Side-chain swaps in a minibinder against citrate lyase holo-[acyl-carrier protein] synthase

The target, from Clostridiaceae and possibly a single domain of the protein, has this sequence: MENKKTNETFVMPVKQVHPKMTKEMYEKLVNYRVKKCETIEKLHHTYNLPVITIRANYPGILKNNETTRFVIEEIGKTFDAFFHDKMLAEETYDTPEGPTTFYVLSGDARTLKENAVFIEQNHELGRFVDIDVYDIDEEYAITRFELHYEPRKCFLCDKSAKECSQNKTHSVEELIAFMEERVKEYIRNKE

The starting design, a 64-residue minibinder, has this sequence: MSFLNEFLSIAELIRSAKKEGIDTDEIAKKFMKYLKRNIKKANKKEKKFYKAAYETLKQELGEI

Structure prediction before any mutation:
Amino acid sequence: MENKKTNETFVMPVKQVHPKMTKEMYEKLVNYRVKKCETIEKLHHTYNLPVITIRANYPGILKNNETTRFVIEEIGKTFDAFFHDKMLAEETYDTPEGPTTFYVLSGDARTLKENAVFIEQNHELGRFVDIDVYDIDEEYAITRFELHYEPRKCFLCDKSAKECSQNKTHSVEELIAFMEERVKEYIRNKE
Amino acid sequence: MSFLNEFLSIAELIRSAKKEGIDTDEIAKKFMKYLKRNIKKANKKEKKFYKAAYETLKQELGEI
Repeated sequence: MENKKTNETFVMPVKQVHPKMTKEMYEKLVNYRVKKCETIEKLHHTYNLPVITIRANYPGILKNNETTRFVIEEIGKTFDAFFHDKMLAEETYDTPEGPTTFYVLSGDARTLKENAVFIEQNHELGRFVDIDVYDIDEEYAITRFELHYEPRKCFLCDKSAKECSQNKTHSVEELIAFMEERVKEYIRNKE
Repeated sequence: MSFLNEFLSIAELIRSAKKEGIDTDEIAKKFMKYLKRNIKKANKKEKKFYKAAYETLKQELGEI
């Protein structure tokens, strides 16, 4: 059970909004990722159908915030609109990785992954989520690579997200600002 | 069971914590215990995969 701190230093400069991860944060992430695997295994056992996860892909360490919750909610509306007839389970959680929705969907897992990549590439907020498809009886989640898609791109440039992250090409502050501005623009355009 | 990406991501988290100077022994031990449990539960195909992942991570994280 997580303890919630009730009082923190309130005033922080924007340039200092990105503290380093603590031991406790790493422990929560490791424990969560194990629990995630166990949850997917249980869902596979219960339904004998593919499991889909949608997670907000936030650059900073404080992953549960208004922006990420909005992104998950908006993408969820699209998922609900397209898949309601195939959906057997849907649950959204604030997790140590950020807001995440778990789905159980009837359908062919490879086809579901094609649809997942389509949403990631074409929804206005799709670049800010990771949609993973876990088929039953497979060794790994279906990858973009095995379906011949290019890797996820960096928020700010044409290089892969992995390359930019490894090289620290962009600051966390720049990446957060980009995501937040795109979400604000999305909201304005829907008005 | 399709968890290769998740196991690799967990190993990377532990490695990142070590780079930050954080004592990862307890976290690594818990994760290696989890992998051992899954090897015991796995079918033949999964067992080969879990054993390979376990040995790779054991080398990366040191013996716990």

The site has two parts. A helical stretch of the target, from Lys23 to His44, presents the hydrophobic side chains of Tyr26, Leu29, Val30, Val34, Cys37 and Ile40 among charged ones such as Arg33, Lys36 and Glu41. Beside it, a strand bearing Tyr134 leads into an acidic loop, Asp135 to Ala141. The binder meets this surface mainly with its N-terminus and its first two helices. All structures and binding outcomes here come from computation, and none from an experiment.

1. The predicted outcome of K45R is a complex about as stable as the starting one. Lys45, in the binder's third helix, rests against target Glu139, whereas arginine keeps the positive charge but finds no lasting partner. The lysine contact appears to contribute little, and the starting design remains the running best.

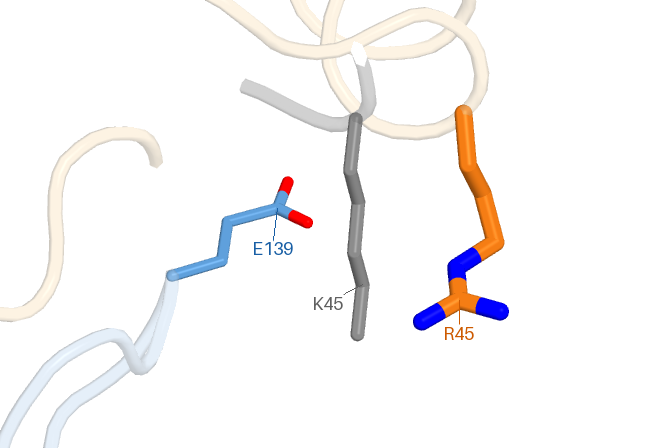
K45R beside target Glu139, with the old side chain in gray, the new one in orange and target residues in blue. The close-ups each come from a single predicted structure, whose polar contacts are dashed; the text counts only contacts that most of the models share.

2. A17K makes the binder far less sticky toward the target in the prediction. Ala17, in the first helix, lies against target Tyr26, and with lysine there the binder has no reliable placement. An alanine in direct contact suggests a tight space, which a long, charged side chain would probably crowd. The swap is dropped.

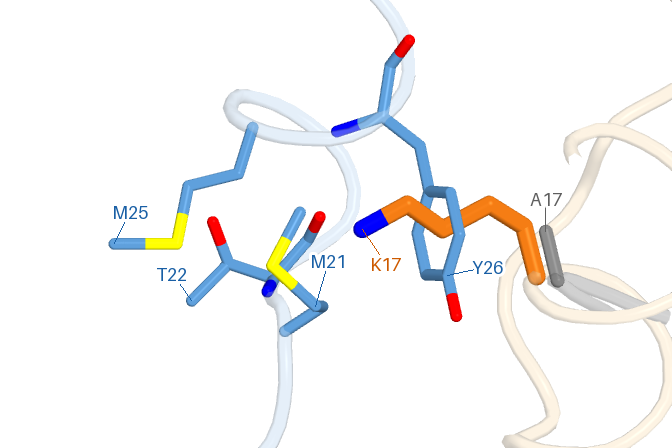
A17K, laid onto the earlier design's pose, near target Met21, Thr22, Met25 and Tyr26.

3. With I10Q, predicted binding worsens greatly. Ile10, in the first helix, sits against target Val30 and Arg33, and the glutamine variant cannot be positioned with confidence. The likely cause is that a polar amide replaces a hydrophobic group suited to a valine and to the aliphatic stem of an arginine. Ile10 stays.

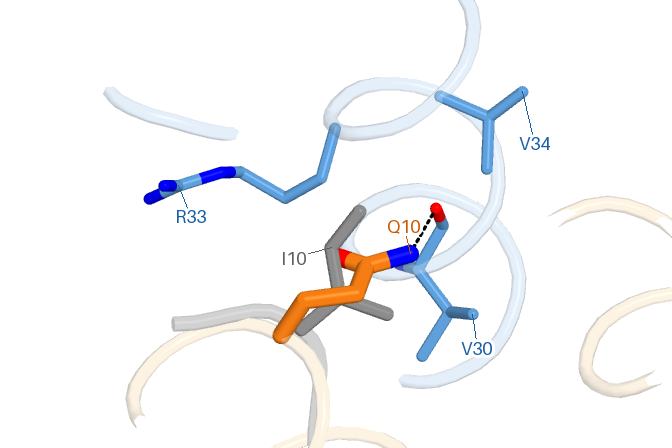
I10Q with target Val30, Arg33 and Val34.

4. I22F leaves predicted affinity about as it is. Ile22, in the loop after the binder's first helix, touches target Lys23 and Tyr26. Phenylalanine keeps these contacts and also reaches Thr22, while binder Phe3 now leans on target Glu139. There seems to be room for a ring, but added contact brings no clear benefit, so the swap is not kept.

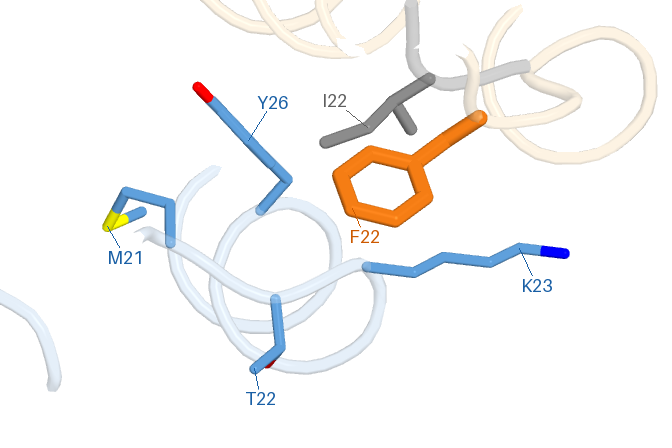
I22F with target Met21, Thr22, Lys23 and Tyr26.

5. Owing to E20K, the modelled complex weakens. Binder Glu20, at the end of the first helix, forms a salt bridge with the target's Lys20, and the variant has no dependable binding pose. Reversing the charge presumably turns an attraction into a repulsion. Glu20 is retained.

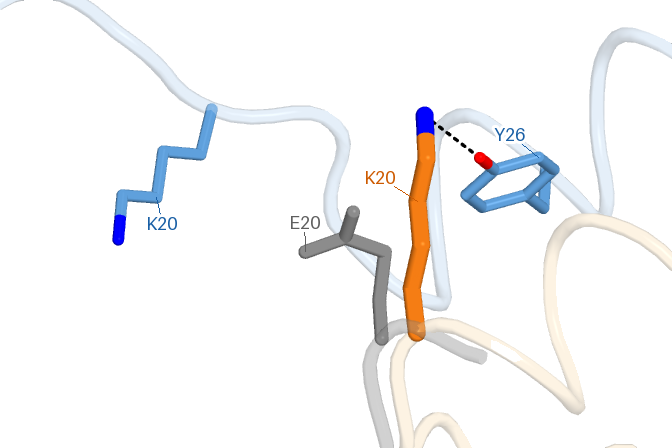
E20K with target Lys20 and Tyr26.

6. The computed outcome of F49M is an essentially unchanged complex. Phe49, in the third helix, only grazes target Glu139, and methionine makes no consistent contact. Binder Ser2 and Asn5 pick up contacts with target Glu139 and Tyr140, respectively, while Lys45 lets go of Glu139. Position 49 looks peripheral, and the running best stands.

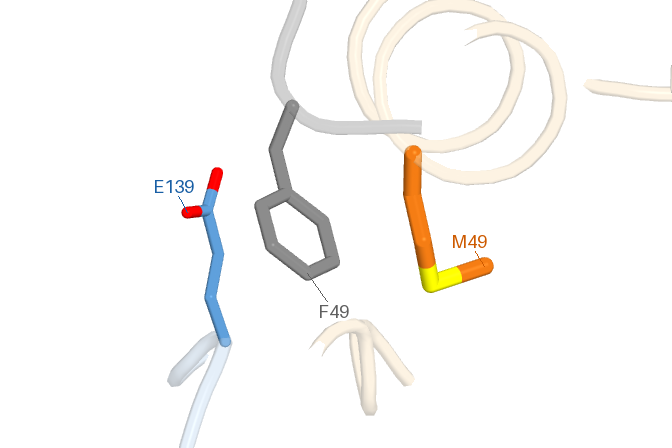
F49M beside target Glu139.

7. A17R renders the binder much less sticky, according to the model. The close fit of Ala17 against target Tyr26 again gives way to an uncertain pose. Arginine can stack on aromatic rings, but that presumably requires space. Both results at this position suggest that a long, positive side chain does not fit, and alanine stays.

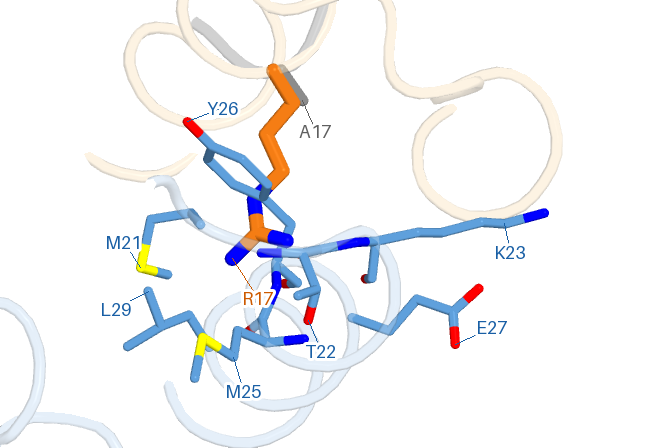
A17R, laid onto the earlier design's pose, near target Tyr26 and its neighbours Met21, Lys23, Glu27 and Leu29.

8. With I14R, predicted binding improves greatly. Ile14, in the first helix, brushes target Val30, and the arginine brushes Tyr26 instead. Farther off, binder Leu4 meets target Glu139, and Asn5 touches Tyr140 and hydrogen-bonds to the backbone of Ala141. Binder Ile10 loses Val30, and Lys45 loses Glu139. The arginine's own light contact does not explain so large a gain, though the binder may be settling better against the acidic loop. This variant becomes the running best.

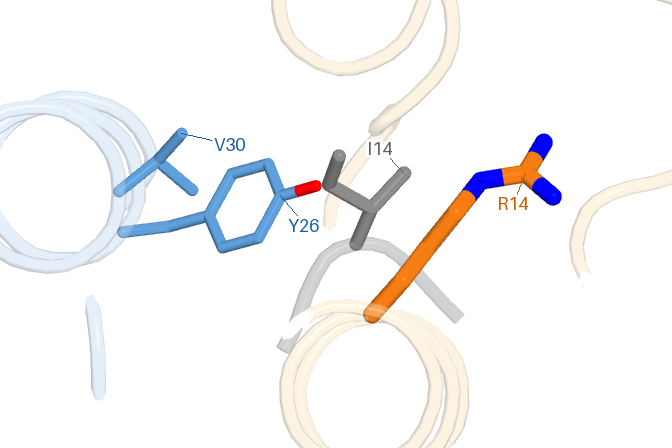
I14R with target Tyr26 and Val30.

9. N38K, added to I14R, improves predicted affinity. Asn38, in the second helix, has no regular partner, whereas lysine forms a salt bridge with target Glu41. The greater reach and positive charge plausibly account for the gain. Binder Met1 also gains a backbone hydrogen bond to target His44, Ser2 touches Tyr140 and Ile10 regains Val30, although Leu4, Asn5 and Phe7 give up some packing. The running best now carries I14R+N38K.

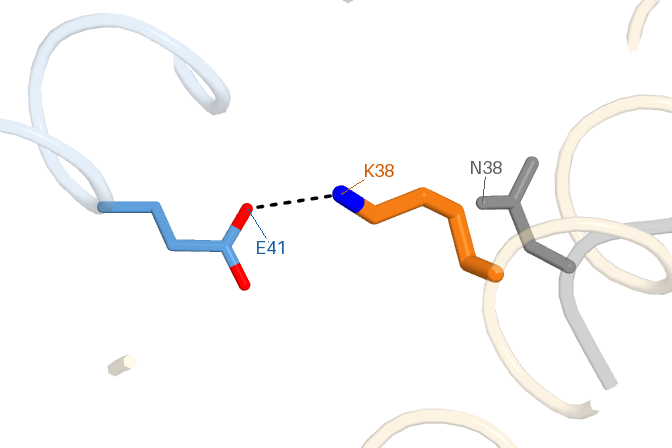
N38K with target Glu41.

10. Owing to F3L, the complex is predicted to weaken. Phe3, in the binder's N-terminal loop, nestles among target Cys37, Ile40, Glu41 and Tyr134 and makes a backbone hydrogen bond with Glu139. Leucine loses Glu41 and that bond, and binder Met1 and Ser2 lose hydrogen bonds too, despite new contacts from Phe31 and Lys45. The larger ring probably fills this space better and steadies its neighbours, so Phe3 stays.

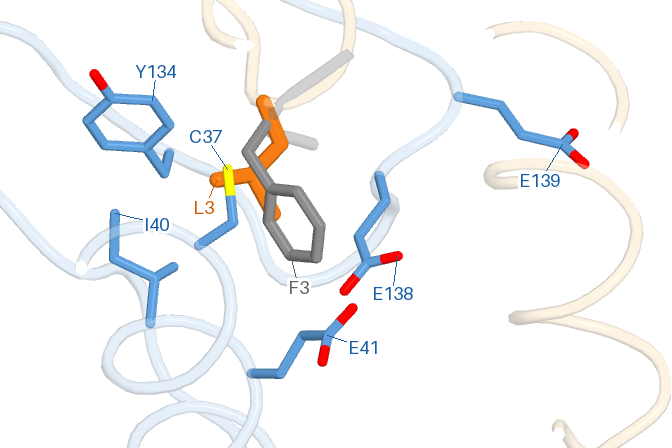
F3L with target Cys37, Ile40, Glu41, Tyr134, Glu138 and Glu139.

11. The predicted outcome of M1G is a destabilized complex. The binder's Met1 lies on target Glu41 and hydrogen-bonds through its backbone to His44, while glycine only skims His44 and Glu138. Binder Ser2 also loses its contact with target Tyr134 and its bond to Ala141. Removing the side chain and freeing the backbone may loosen the whole terminus. The swap is set aside.

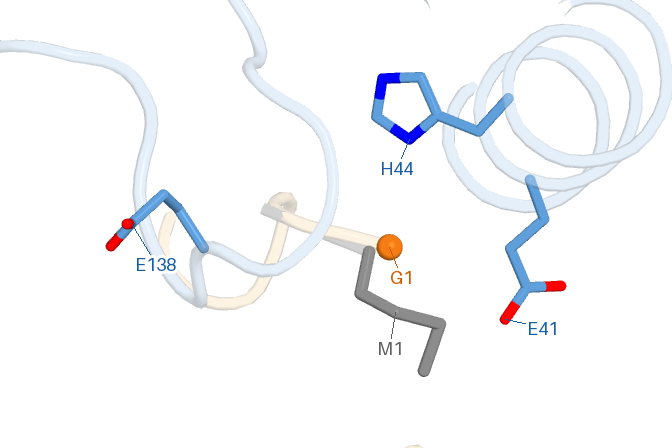
M1G with target Glu41, His44 and Glu138.

12. In the prediction, L4Y leaves the binder far less sticky. Leu4 begins the first helix, touching target Tyr140 and sharing a backbone hydrogen bond with Glu139. Tyrosine keeps only the Tyr140 contact, and the bonds from binder Met1 to His44 and Ser2 to Asp135 disappear. A side chain can thus affect backbone bonding, here perhaps because the bulkier ring shifts the terminus. Leu4 is kept.

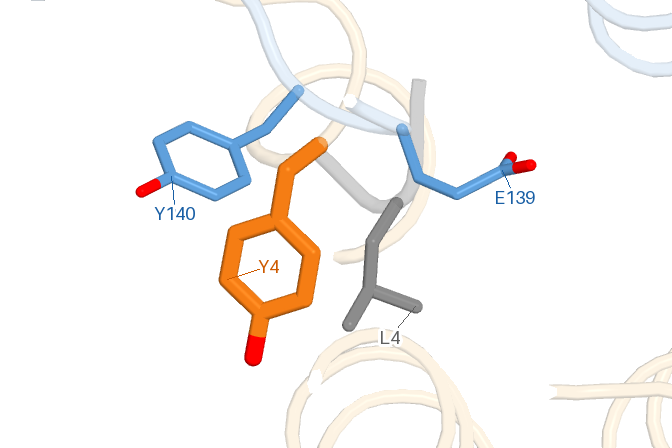
L4Y with target Glu139 and Tyr140.

13. With L13I, predicted binding worsens. Leu13, in the first helix, contacts target Met21, Tyr26, Leu29 and Arg33, but isoleucine reaches only Tyr26 and Leu29. Binder Ser9 loses its backbone bond to Arg33, although Glu6 gains a salt bridge there. The two isomers differ in where they branch, so shape is the likely explanation. Leucine remains.

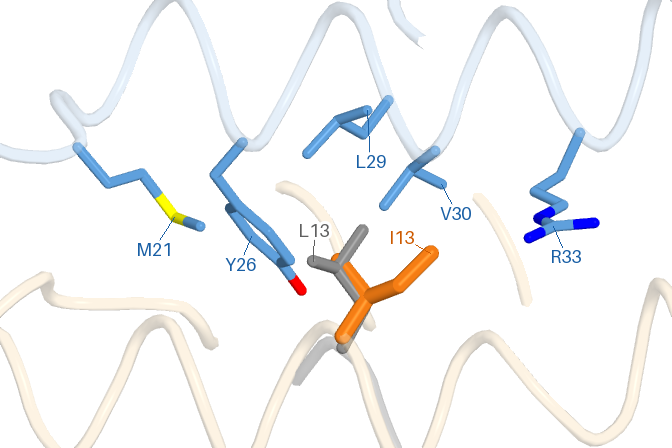
L13I with target Met21, Tyr26, Leu29, Val30 and Arg33.

14. K45R, now on the I14R+N38K background, leaves predicted affinity much as it is. Here binder Lys45 forms a salt bridge with target Asp137, which arginine only just reaches. As before, giving up the lysine's contact costs little, perhaps because an exposed ion pair competes with water. The running best is unchanged.

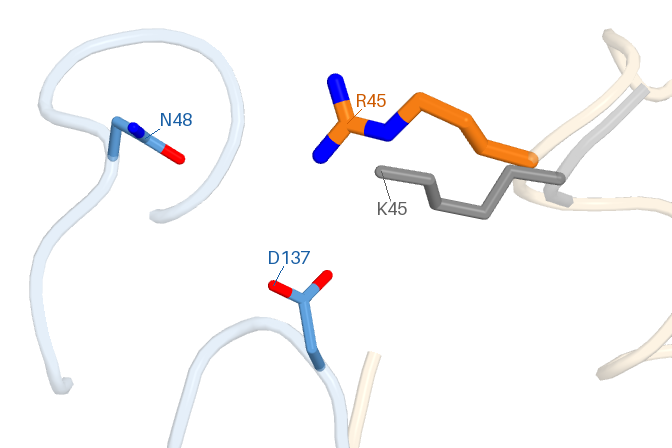
K45R with target Asn48 and Asp137.

15. Owing to R14Y, the modelled complex weakens greatly. In the running best, binder Arg14 rests against target Tyr26, whereas tyrosine holds no stable contact. Binder Ser16 gains a hydrogen bond to Tyr26, but Leu13 and Ile22 lose target Met21, and Met1 loses its bond to His44. Arginine's flexible reach or its charge may supply something that neither isoleucine nor tyrosine does. Arg14 stays.

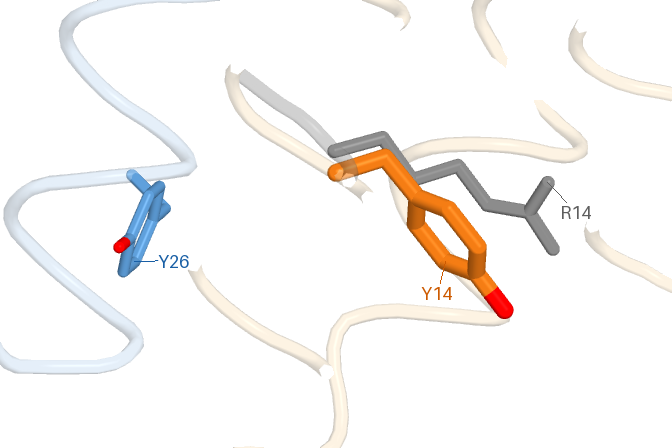
R14Y beside target Tyr26.

16. The computed outcome of S2W is a less stable complex. Ser2, in the binder's N-terminal loop, tucks against target Tyr134, Glu138 and Tyr140 and hydrogen-bonds to the backbones of Asp135, Glu138 and Ala141. Tryptophan lies instead on the target helix, at Arg33, Val34 and Cys37, with a backbone bond to Glu41. Binder Met1 and Phe3 lose their hydrogen bonds to His44 and Glu139. The ring seems too large for the serine's niche, and the swap is not adopted.

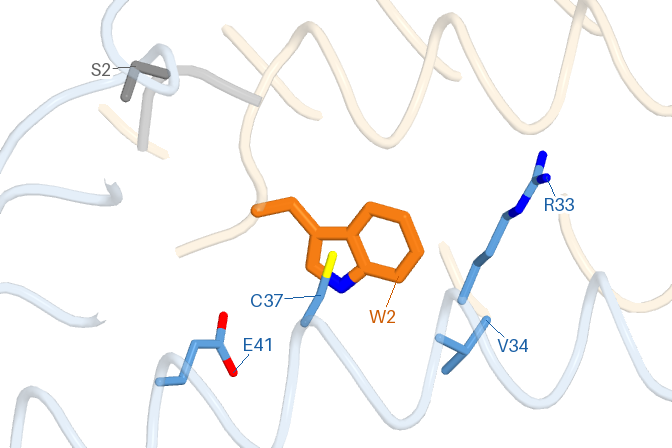
S2W with target Arg33, Val34, Cys37 and Glu41, the old binder laid onto the new pose.

17. S2Q makes the binder far less sticky in the model. Of the serine's contacts, glutamine keeps only target Tyr140, with no hydrogen bonds. Binder Met1 and Leu4 lose their backbone bonds, and Lys19 comes near the like-charged target Lys168. Polarity alone is apparently not enough, and both swaps suggest a need for a small residue, though size does not explain why glutamine fares so poorly beside tryptophan. Ser2 is retained.

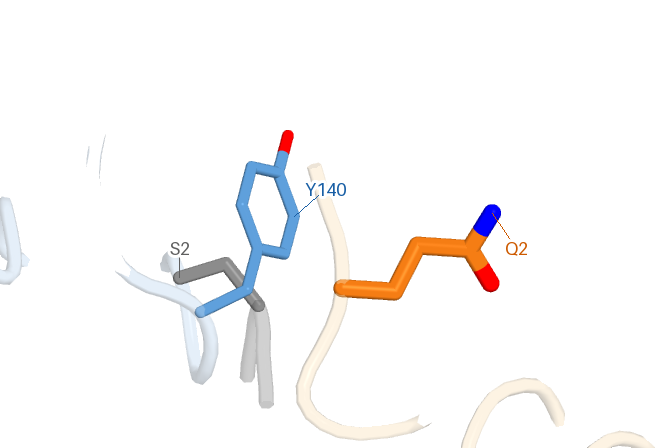
S2Q with target Tyr140, the old binder laid onto the new pose.

The best design overall is I14R+N38K, which has a confidently modelled interface and is predicted to bind far better than the starting design. Its sequence is: MSFLNEFLSIAELRRSAKKEGIDTDEIAKKFMKYLKRKIKKANKKEKKFYKAAYETLKQELGEI

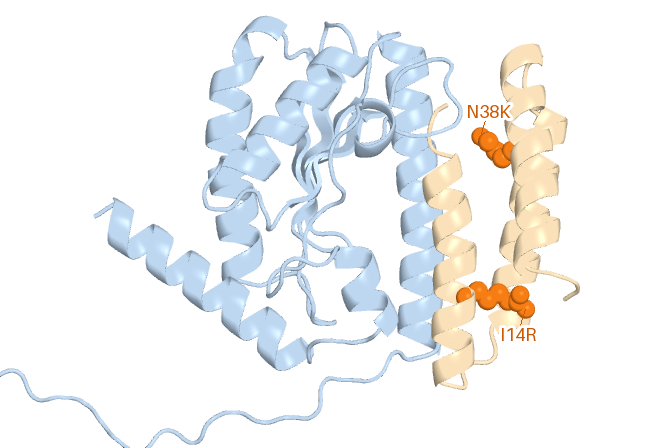
The final complex, with the target in pale blue, the binder in pale orange and the side chains changed by I14R+N38K as orange spheres.

Against this target, the predictions favor a binder whose N-terminus fits closely along the acidic loop. That means a small serine at position 2 to bond with the target backbone, phenylalanine at 3 against target Cys37, Ile40 and Tyr134, and methionine at 1 and leucine at 4 on either side. Along the target helix, they favor hydrophobic Ile10 over target Val30 and Arg33, and Leu13, Arg14 and a compact Ala17 around target Tyr26. They also favor complementary charges, with binder Glu20 facing target Lys20 and binder Lys38 facing target Glu41. Binder positions 22, 45 and 49 tolerate the similar residues tried, without predicted gain.

The predictions argue against bulk at binder positions 2 and 4, smaller residues at 1 and 3, a polar amide at 10, a shifted branch point at 13, tyrosine at 14, and long, positive side chains at 17 and 20.